Designing a minibinder against a TetR-type protein

A tyrosine on a target helix, flanked by glutamates, a lysine and aliphatic side chains, marks the site studied here. The target is an HTH tetR-type domain-containing protein from Pseudomonadota, and the binder is a 72-residue miniprotein. All structures are modelled, and each effect comes from comparing predicted interfaces rather than from measurement.

Target sequence: MADSEKHALVAEKQAPKRGRGRPKCFDEQQALQKAMLLFWEYGYESTSMSDLTKALNLTAPSIYSSFGDKSQLFHACLEYYLKHEACPLEVIFQQAKTAKIAIEIYLYENLKKLVQQNKPTGCMLVTATMNCSQEHAPIQHDLLLKRQQVKENIYQRLQQGVKEGDLNPHANIQAMTDYYSTVIQGLTMQARDGVSAEQLQSVVTLAIKTWELF

Starting binder: DDEDDDDEELENLYDDIIDELSKSHNGSDGDFDKSFLEFIFKRIADQLSNGLISQEDAEDYLETLAKIYLPN

A model of the two together, with the target as the first chain:
Amino acid sequence: MADSEKHALVAEKQAPKRGRGRPKCFDEQQALQKAMLLFWEYGYESTSMSDLTKALNLTAPSIYSSFGDKSQLFHACLEYYLKHEACPLEVIFQQAKTAKIAIEIYLYENLKKLVQQNKPTGCMLVTATMNCSQEHAPIQHDLLLKRQQVKENIYQRLQQGVKEGDLNPHANIQAMTDYYSTVIQGLTMQARDGVSAEQLQSVVTLAIKTWELF
Amino acid sequence: DDEDDDDEELENLYDDIIDELSKSHNGSDGDFDKSFLEFIFKRIADQLSNGLISQEDAEDYLETLAKIYLPN
Repeated sequence: MADSEKHALVAEKQAPKRGRGRPKCFDEQQALQKAMLLFWEYGYESTSMSDLTKALNLTAPSIYSSFGDKSQLFHACLEYYLKHEACPLEVIFQQAKTAKIAIEIYLYENLKKLVQQNKPTGCMLVTATMNCSQEHAPIQHDLLLKRQQVKENIYQRLQQGVKEGDLNPHANIQAMTDYYSTVIQGLTMQARDGVSAEQLQSVVTLAIKTWELF
Repeated sequence: DDEDDDDEELENLYDDIIDELSKSHNGSDGDFDKSFLEFIFKRIADQLSNGLISQEDAEDYLETLAKIYLPN
């Protein structure tokens, strides 16, 4: 009994209060990238800690020590995805001089993500929710919020076009936002269903031409 | 002066982007990026030569793509 309490106290005292960290024996960024690829391909619920330990070649304690539990690791992976892998929406929308060019380049860059070979197919914000259960509602909610932020950015870019005069002030920018968001999310599902690069390209071409109908 | 001069200027801007990308990105990932940029460039160039977009729009396209692929 006293030895158990002493071991618990020693473990608690070895937490970060002394300013001593254990040396890392693996590359945390490489491990994070590998974990991200699993969550991106299979989703949160379908990726087990056993899958993670095997893919990362790490023990579960090492993963817990560096990244926290599976939920905390997933959120770190999601932030890594948004910074390094997601279509660079902010760069495109800041640099393009018109809303039309901004949306067209955004569509092309999404097409690129669907046809590239060495990465999971589609957008992680969509694929990670595909096998959601009620037990993982907080994960589903976080992904929903991220997709809504992307949609809001599209709306704001179109609103900027109206303000700057390159987009008709009577254009239905809400309908445009909803349409392009639908196309982009639907393309992920089509690509994962095995639709060819040429067919996905044809959809993007039609989406670009649809601009003239608004 | 004429549409041939516009095409040559756009092609020179594209070639500069490809040259800079080659300095930054060697290997298979760089090859995919170059072929994807070539796909987009051919569509932009066709639209310009058919009068569907202006020279300014075509240049904005390429400059925006350069910001994506050639960050600081």

The binder's second helix lies over the target's Tyr108, Leu111 and Lys112, while its third runs past Ile92, Lys97 and Ile105. Throughout, residues numbered up to 72 belong to the binder, and higher numbers to the target. Each round mutates the best design so far and is compared with it.

Round 1. F36W changes a phenylalanine resting on the target's Tyr108, Leu111 and Lys112, and D60N an aspartate that touches Ala96, Lys97 and Ile101 and hydrogen-bonds to the Lys97 backbone. Introducing both increases predicted affinity, and they are carried forward. Trp36 keeps the packing and adds a hydrogen bond to Glu109, while Asn60 adds one to the Gln95 backbone. Both new side chains can donate hydrogen bonds, which may explain the gain, though neither is tested alone.

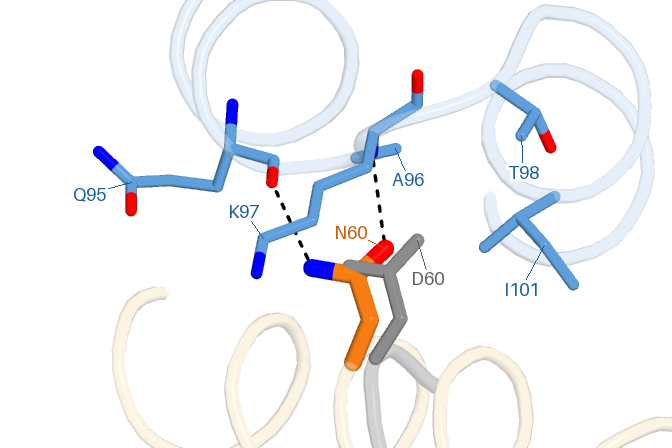
D60N beside the target's Gln95, Ala96, Lys97, Thr98 and Ile101, with the old side chain gray, the new one orange and target residues blue. Only one of the repeated predictions is pictured each time, with dashes for its possible hydrogen bonds; some don't hold up in repeat predictions, and the text doesn't count them.

Round 2. Q47N shortens a glutamine that grazes the target's Glu104, and Y61F removes the hydroxyl from a tyrosine lying on Ile101, Glu104 and Ile105. This binder should bind far less avidly than the best design so far. Asn47 has no lasting contact, and although Phe61 adds Tyr108, the binder's Arg43 loses its salt bridge to Glu104. Poorer polar pairing around that glutamate may be responsible.

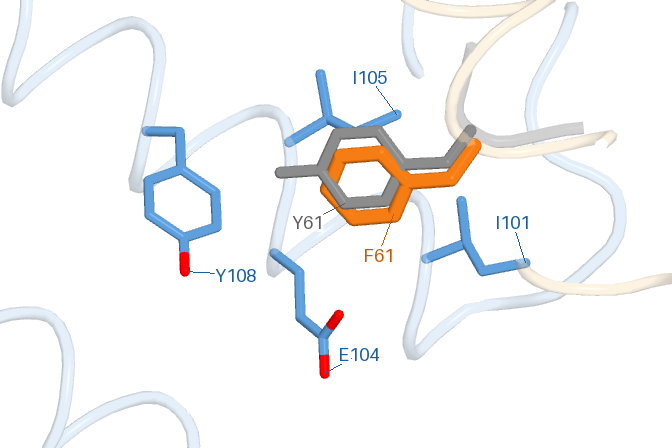
Y61F with the target's Ile101, Glu104, Ile105 and Tyr108.

Round 3. D33N neutralizes an aspartate that only brushes the target's Lys112. Afterwards, the modelled binder holds on about as tightly, and the mutation is not kept. Asn33 hydrogen-bonds to Lys112 and Asp29 pairs with Lys119, but Tyr61 and Leu65 each lose a contact, so the changes may cancel.

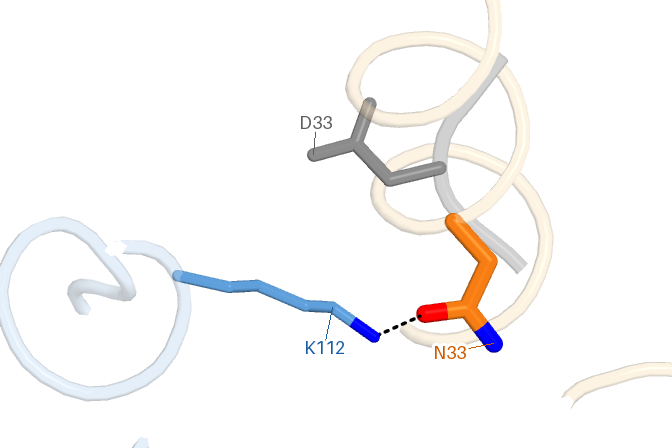
D33N with the target's Lys112.

Round 4. I68L replaces an isoleucine seated against the target's Pro88, Ile92 and Glu109. The variant's predicted affinity comes out behind. Leu68 retains all three partners and adds Val91, so the contacts do not explain the decline.

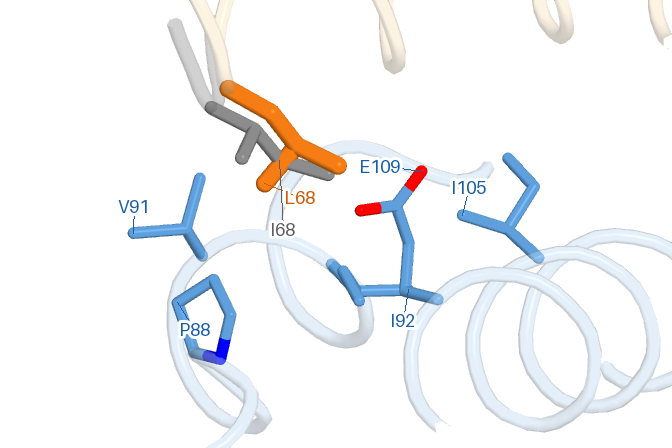
I68L with the target's Pro88, Val91, Ile92, Ile105 and Glu109.

Round 5. Consider I40P, at an isoleucine touching the target's Tyr108, together with I68A, at the one against Pro88, Ile92 and Glu109. The pair tends to worsen predicted binding. Pro40 still meets Tyr108, but Trp36 and Arg43 leave that ring, Trp36 loses its hydrogen bond, and Ala68 misses Pro88. Proline may distort the helix, while alanine probably leaves space unfilled.

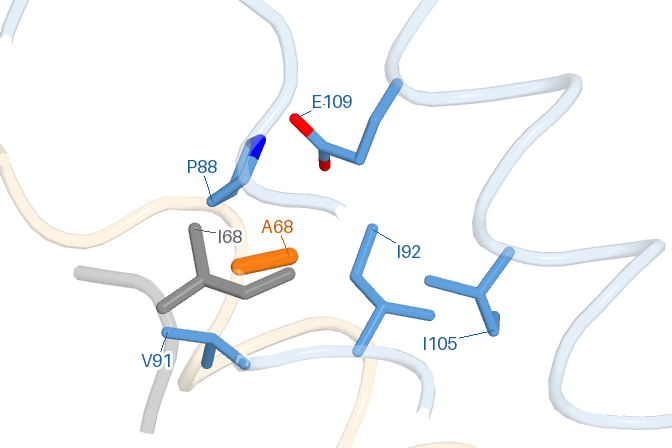
I68A with the target's Pro88, Val91, Ile92, Ile105 and Glu109.

Round 6. Y69K replaces a tyrosine that hydrogen-bonds to the target's Glu109 and leans on both it and Lys112. Introducing it sharply decreases predicted affinity. Lys69 forms a salt bridge with Glu109 but sits near the positive Lys112, and Trp36 loses its bond to Glu109. A neutral ring probably suits this pair of opposite charges better than a cation does.

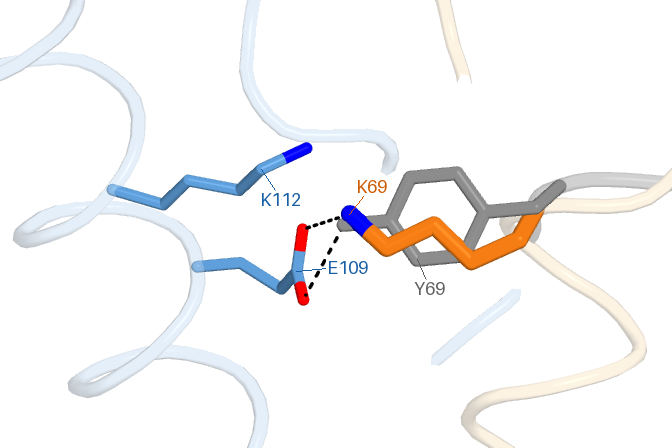
Y69K with the target's Glu109 and Lys112.

Round 7. F39I alters a phenylalanine lying against the target's Tyr108 and Gln201. The resulting binder should bind less avidly. Ile39 makes no persistent contact, which suggests that the shorter, branched side chain cannot span the gap the ring fills.

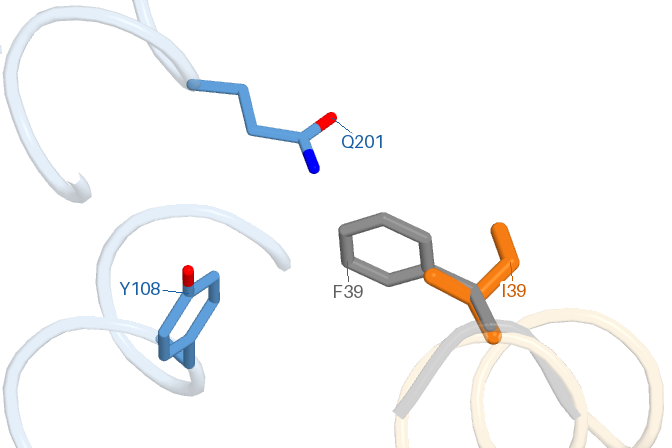
F39I with the target's Tyr108 and Gln201.

Round 8. W36A removes the indole that covers the target's Tyr108, Leu111 and Lys112 and bonds to Glu109, while F39M replaces the ring on Tyr108 and Gln201. The binder is then predicted to hold on far more loosely. No reliable bound arrangement emerges, plausibly because two aromatic supports around Tyr108 disappear at once.

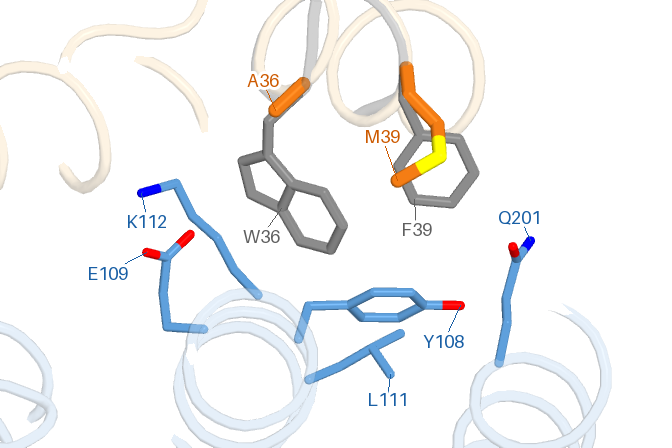
W36A and F39M, laid onto the earlier design's pose, with the target's Tyr108, Glu109, Leu111, Lys112 and Gln201.

Round 9. R43L changes an arginine that pairs with the target's Glu104 and rests on Tyr108, and I68A again trims the isoleucine on Pro88, Ile92 and Glu109. Computed affinity comes out far behind. Leu43 keeps Tyr108 but cannot form the salt bridge, Ala68 only skims its neighbors, and Phe39 leaves Tyr108. Lost polar pairing and thinner packing may both contribute.

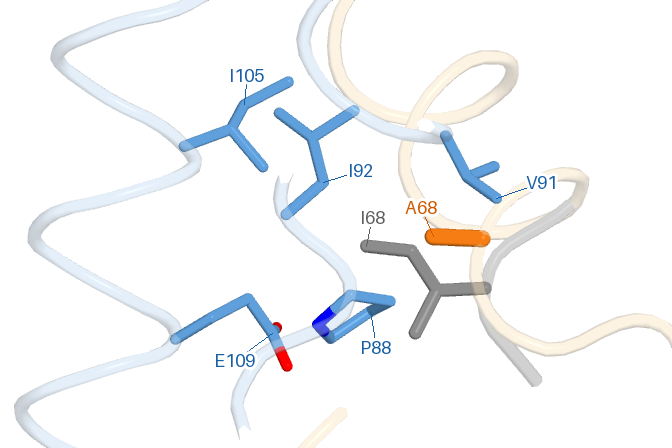
I68A with the target's Pro88, Val91, Ile92, Ile105 and Glu109.

Round 10. F39M, at the ring on the target's Tyr108 and Gln201, now accompanies N60R, at the asparagine bonded to the Gln95 and Lys97 backbones. Together they tend to worsen predicted binding greatly. The complex cannot be modelled with confidence. Arginine may be too long and too positive beside Lys97, but the missing ring could equally be the cause.

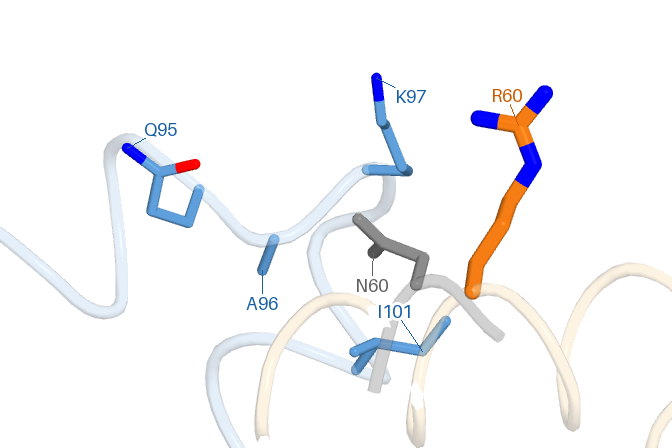
N60R with the target's Gln95, Ala96, Lys97 and Ile101.

Round 11. E56L replaces a glutamate at the fringe of the target's Lys97, and L65F enlarges a leucine touching Glu109. Introducing the pair markedly decreases predicted affinity. Leu56 has no stable partner, and Phe65 spreads onto Ile105 and Tyr108, while the salt bridge from Arg43 to Glu104 disappears. The ring may crowd the interface, or the lost charge near Lys97 may matter.

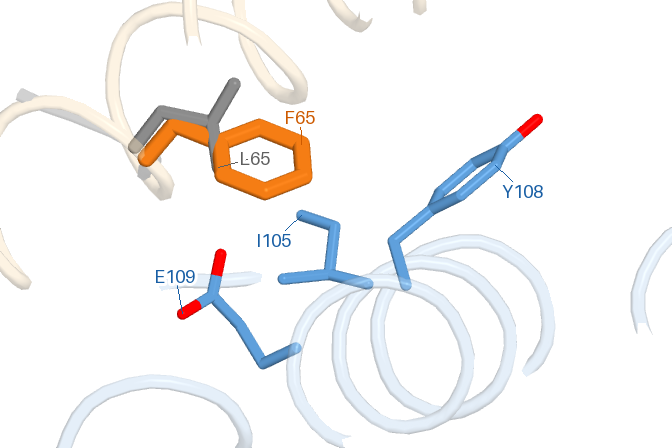
L65F with the target's Ile105, Tyr108 and Glu109.

Round 12. R43Y replaces the arginine on the target's Glu104 and Tyr108, and I68L the isoleucine on Pro88, Ile92 and Glu109. This binder should bind about as avidly, and neither mutation is retained. Tyr43 hydrogen-bonds to Glu104 and still packs against Tyr108, while Leu68 again adds Val91. Since I68L alone lowers predicted affinity, tyrosine may compensate, suggesting that position 43 need not be charged.

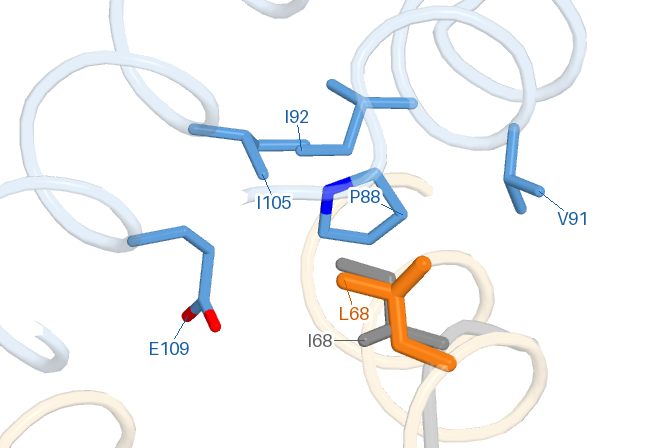
I68L with the target's Pro88, Val91, Ile92, Ile105 and Glu109.

Round 13. I53M changes a loop isoleucine that has no regular contact with the target. After this mutation the modelled binder holds on more tightly, and it becomes the best design so far. Met53 just reaches the target's Ile101 and Glu104, while Tyr61 releases Ile101. The longer, flexible side chain may cover the interface's edge, though such faint contacts explain little.

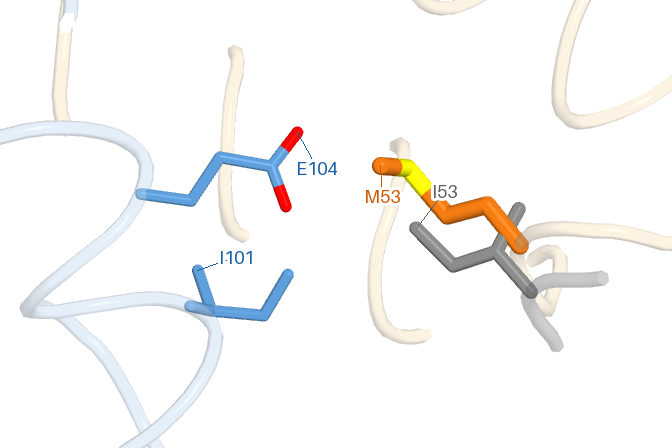
I53M with the target's Ile101 and Glu104.

Round 14. W36V replaces the indole on the target's Tyr108, Leu111, Lys112 and Glu109, and Y69H the tyrosine hydrogen-bonded to Glu109 and Lys112. The variant's predicted affinity falls far behind. No trustworthy placement is found, perhaps because two smaller side chains leave Glu109 and Lys112 without adequate partners.

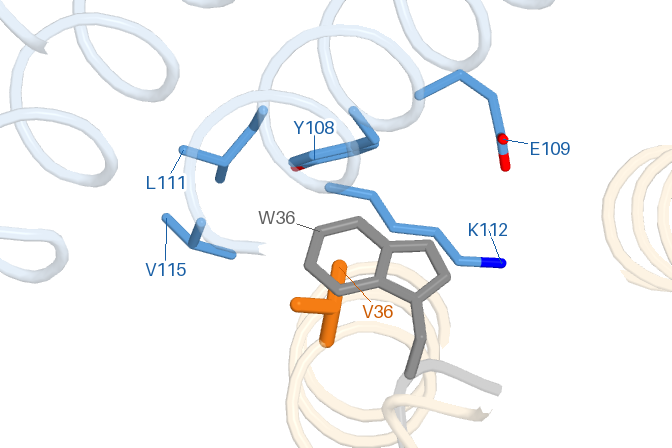
W36V with the target's Tyr108, Glu109, Leu111, Lys112 and Val115.

Round 15. Consider N60H, at the asparagine bonded to the target's Gln95 and Lys97 backbones. It tends to worsen predicted binding. His60 keeps the Lys97 bond and touches Ile101 but loses the Gln95 bond, and the binder's distant Phe32 lifts off Lys112, Val115 and Gln116. The compact amide seems to fit this loop better.

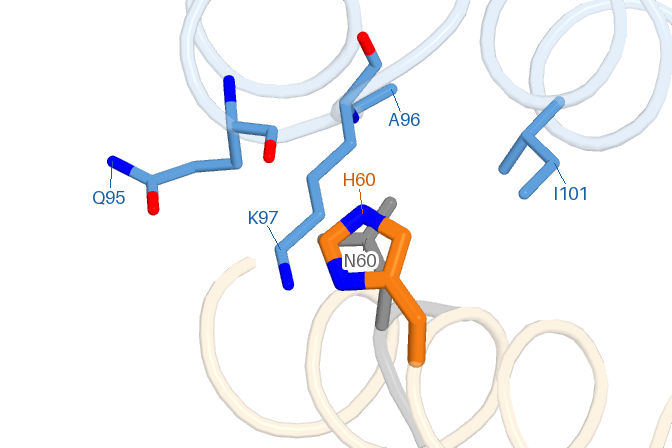
N60H with the target's Gln95, Ala96, Lys97 and Ile101.

Round 16. T64V swaps a hydroxyl for a methyl group on a threonine nestled among the target's Ile92, Gln95 and Ile105. It leaves predicted affinity essentially unchanged and is not kept. Val64 preserves these contacts and adds Ala96, suggesting that shape matters here more than polarity.

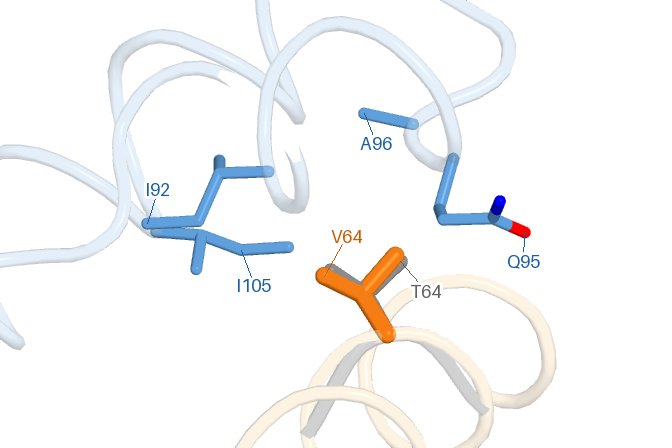
T64V with the target's Ile92, Gln95, Ala96 and Ile105.

The best design overall is that of round 13, carrying F36W, I53M and D60N. Its interface is confidently modelled, and it is predicted to bind better than the starting design.

Final binder: DDEDDDDEELENLYDDIIDELSKSHNGSDGDFDKSWLEFIFKRIADQLSNGLMSQEDAENYLETLAKIYLPN

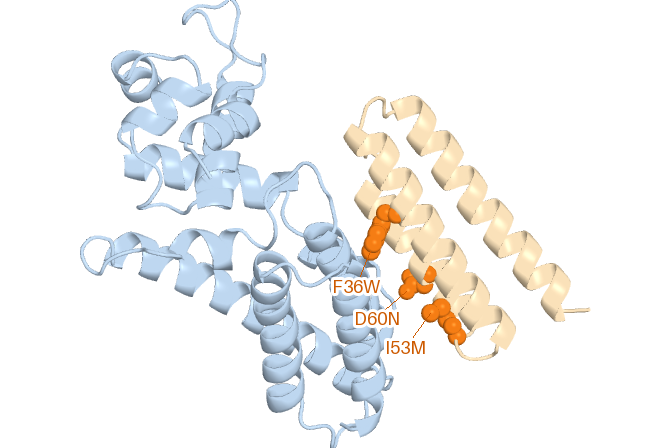
The whole final complex, with the target pale blue, the binder pale orange and side chains that differ from the start as orange spheres.

For this target, the predictions favor large aromatic side chains around Tyr108, Glu109 and Lys112: Phe39 for reach, and Trp36 and Tyr69 for packing combined with hydrogen bonds. Binder position 43 appears to need a side chain that covers Tyr108 and bonds to Glu104, as arginine and tyrosine do. Asparagine suits position 60 against the target's loop backbone, methionine position 53, and isoleucine position 68, with the support for Trp36, Asn60 and position 43 resting partly on paired mutations. Position 64 accepts threonine or valine, and position 33 aspartate or asparagine.

The predictions disfavor lysine at 69, isoleucine at 39, histidine at 60 and leucine alone at 68. On the weaker evidence of pairs, they also argue against shrinking 36 or 68, proline at 40, phenylalanine at 61 or 65, and disrupting the polar contacts to the target's Glu104.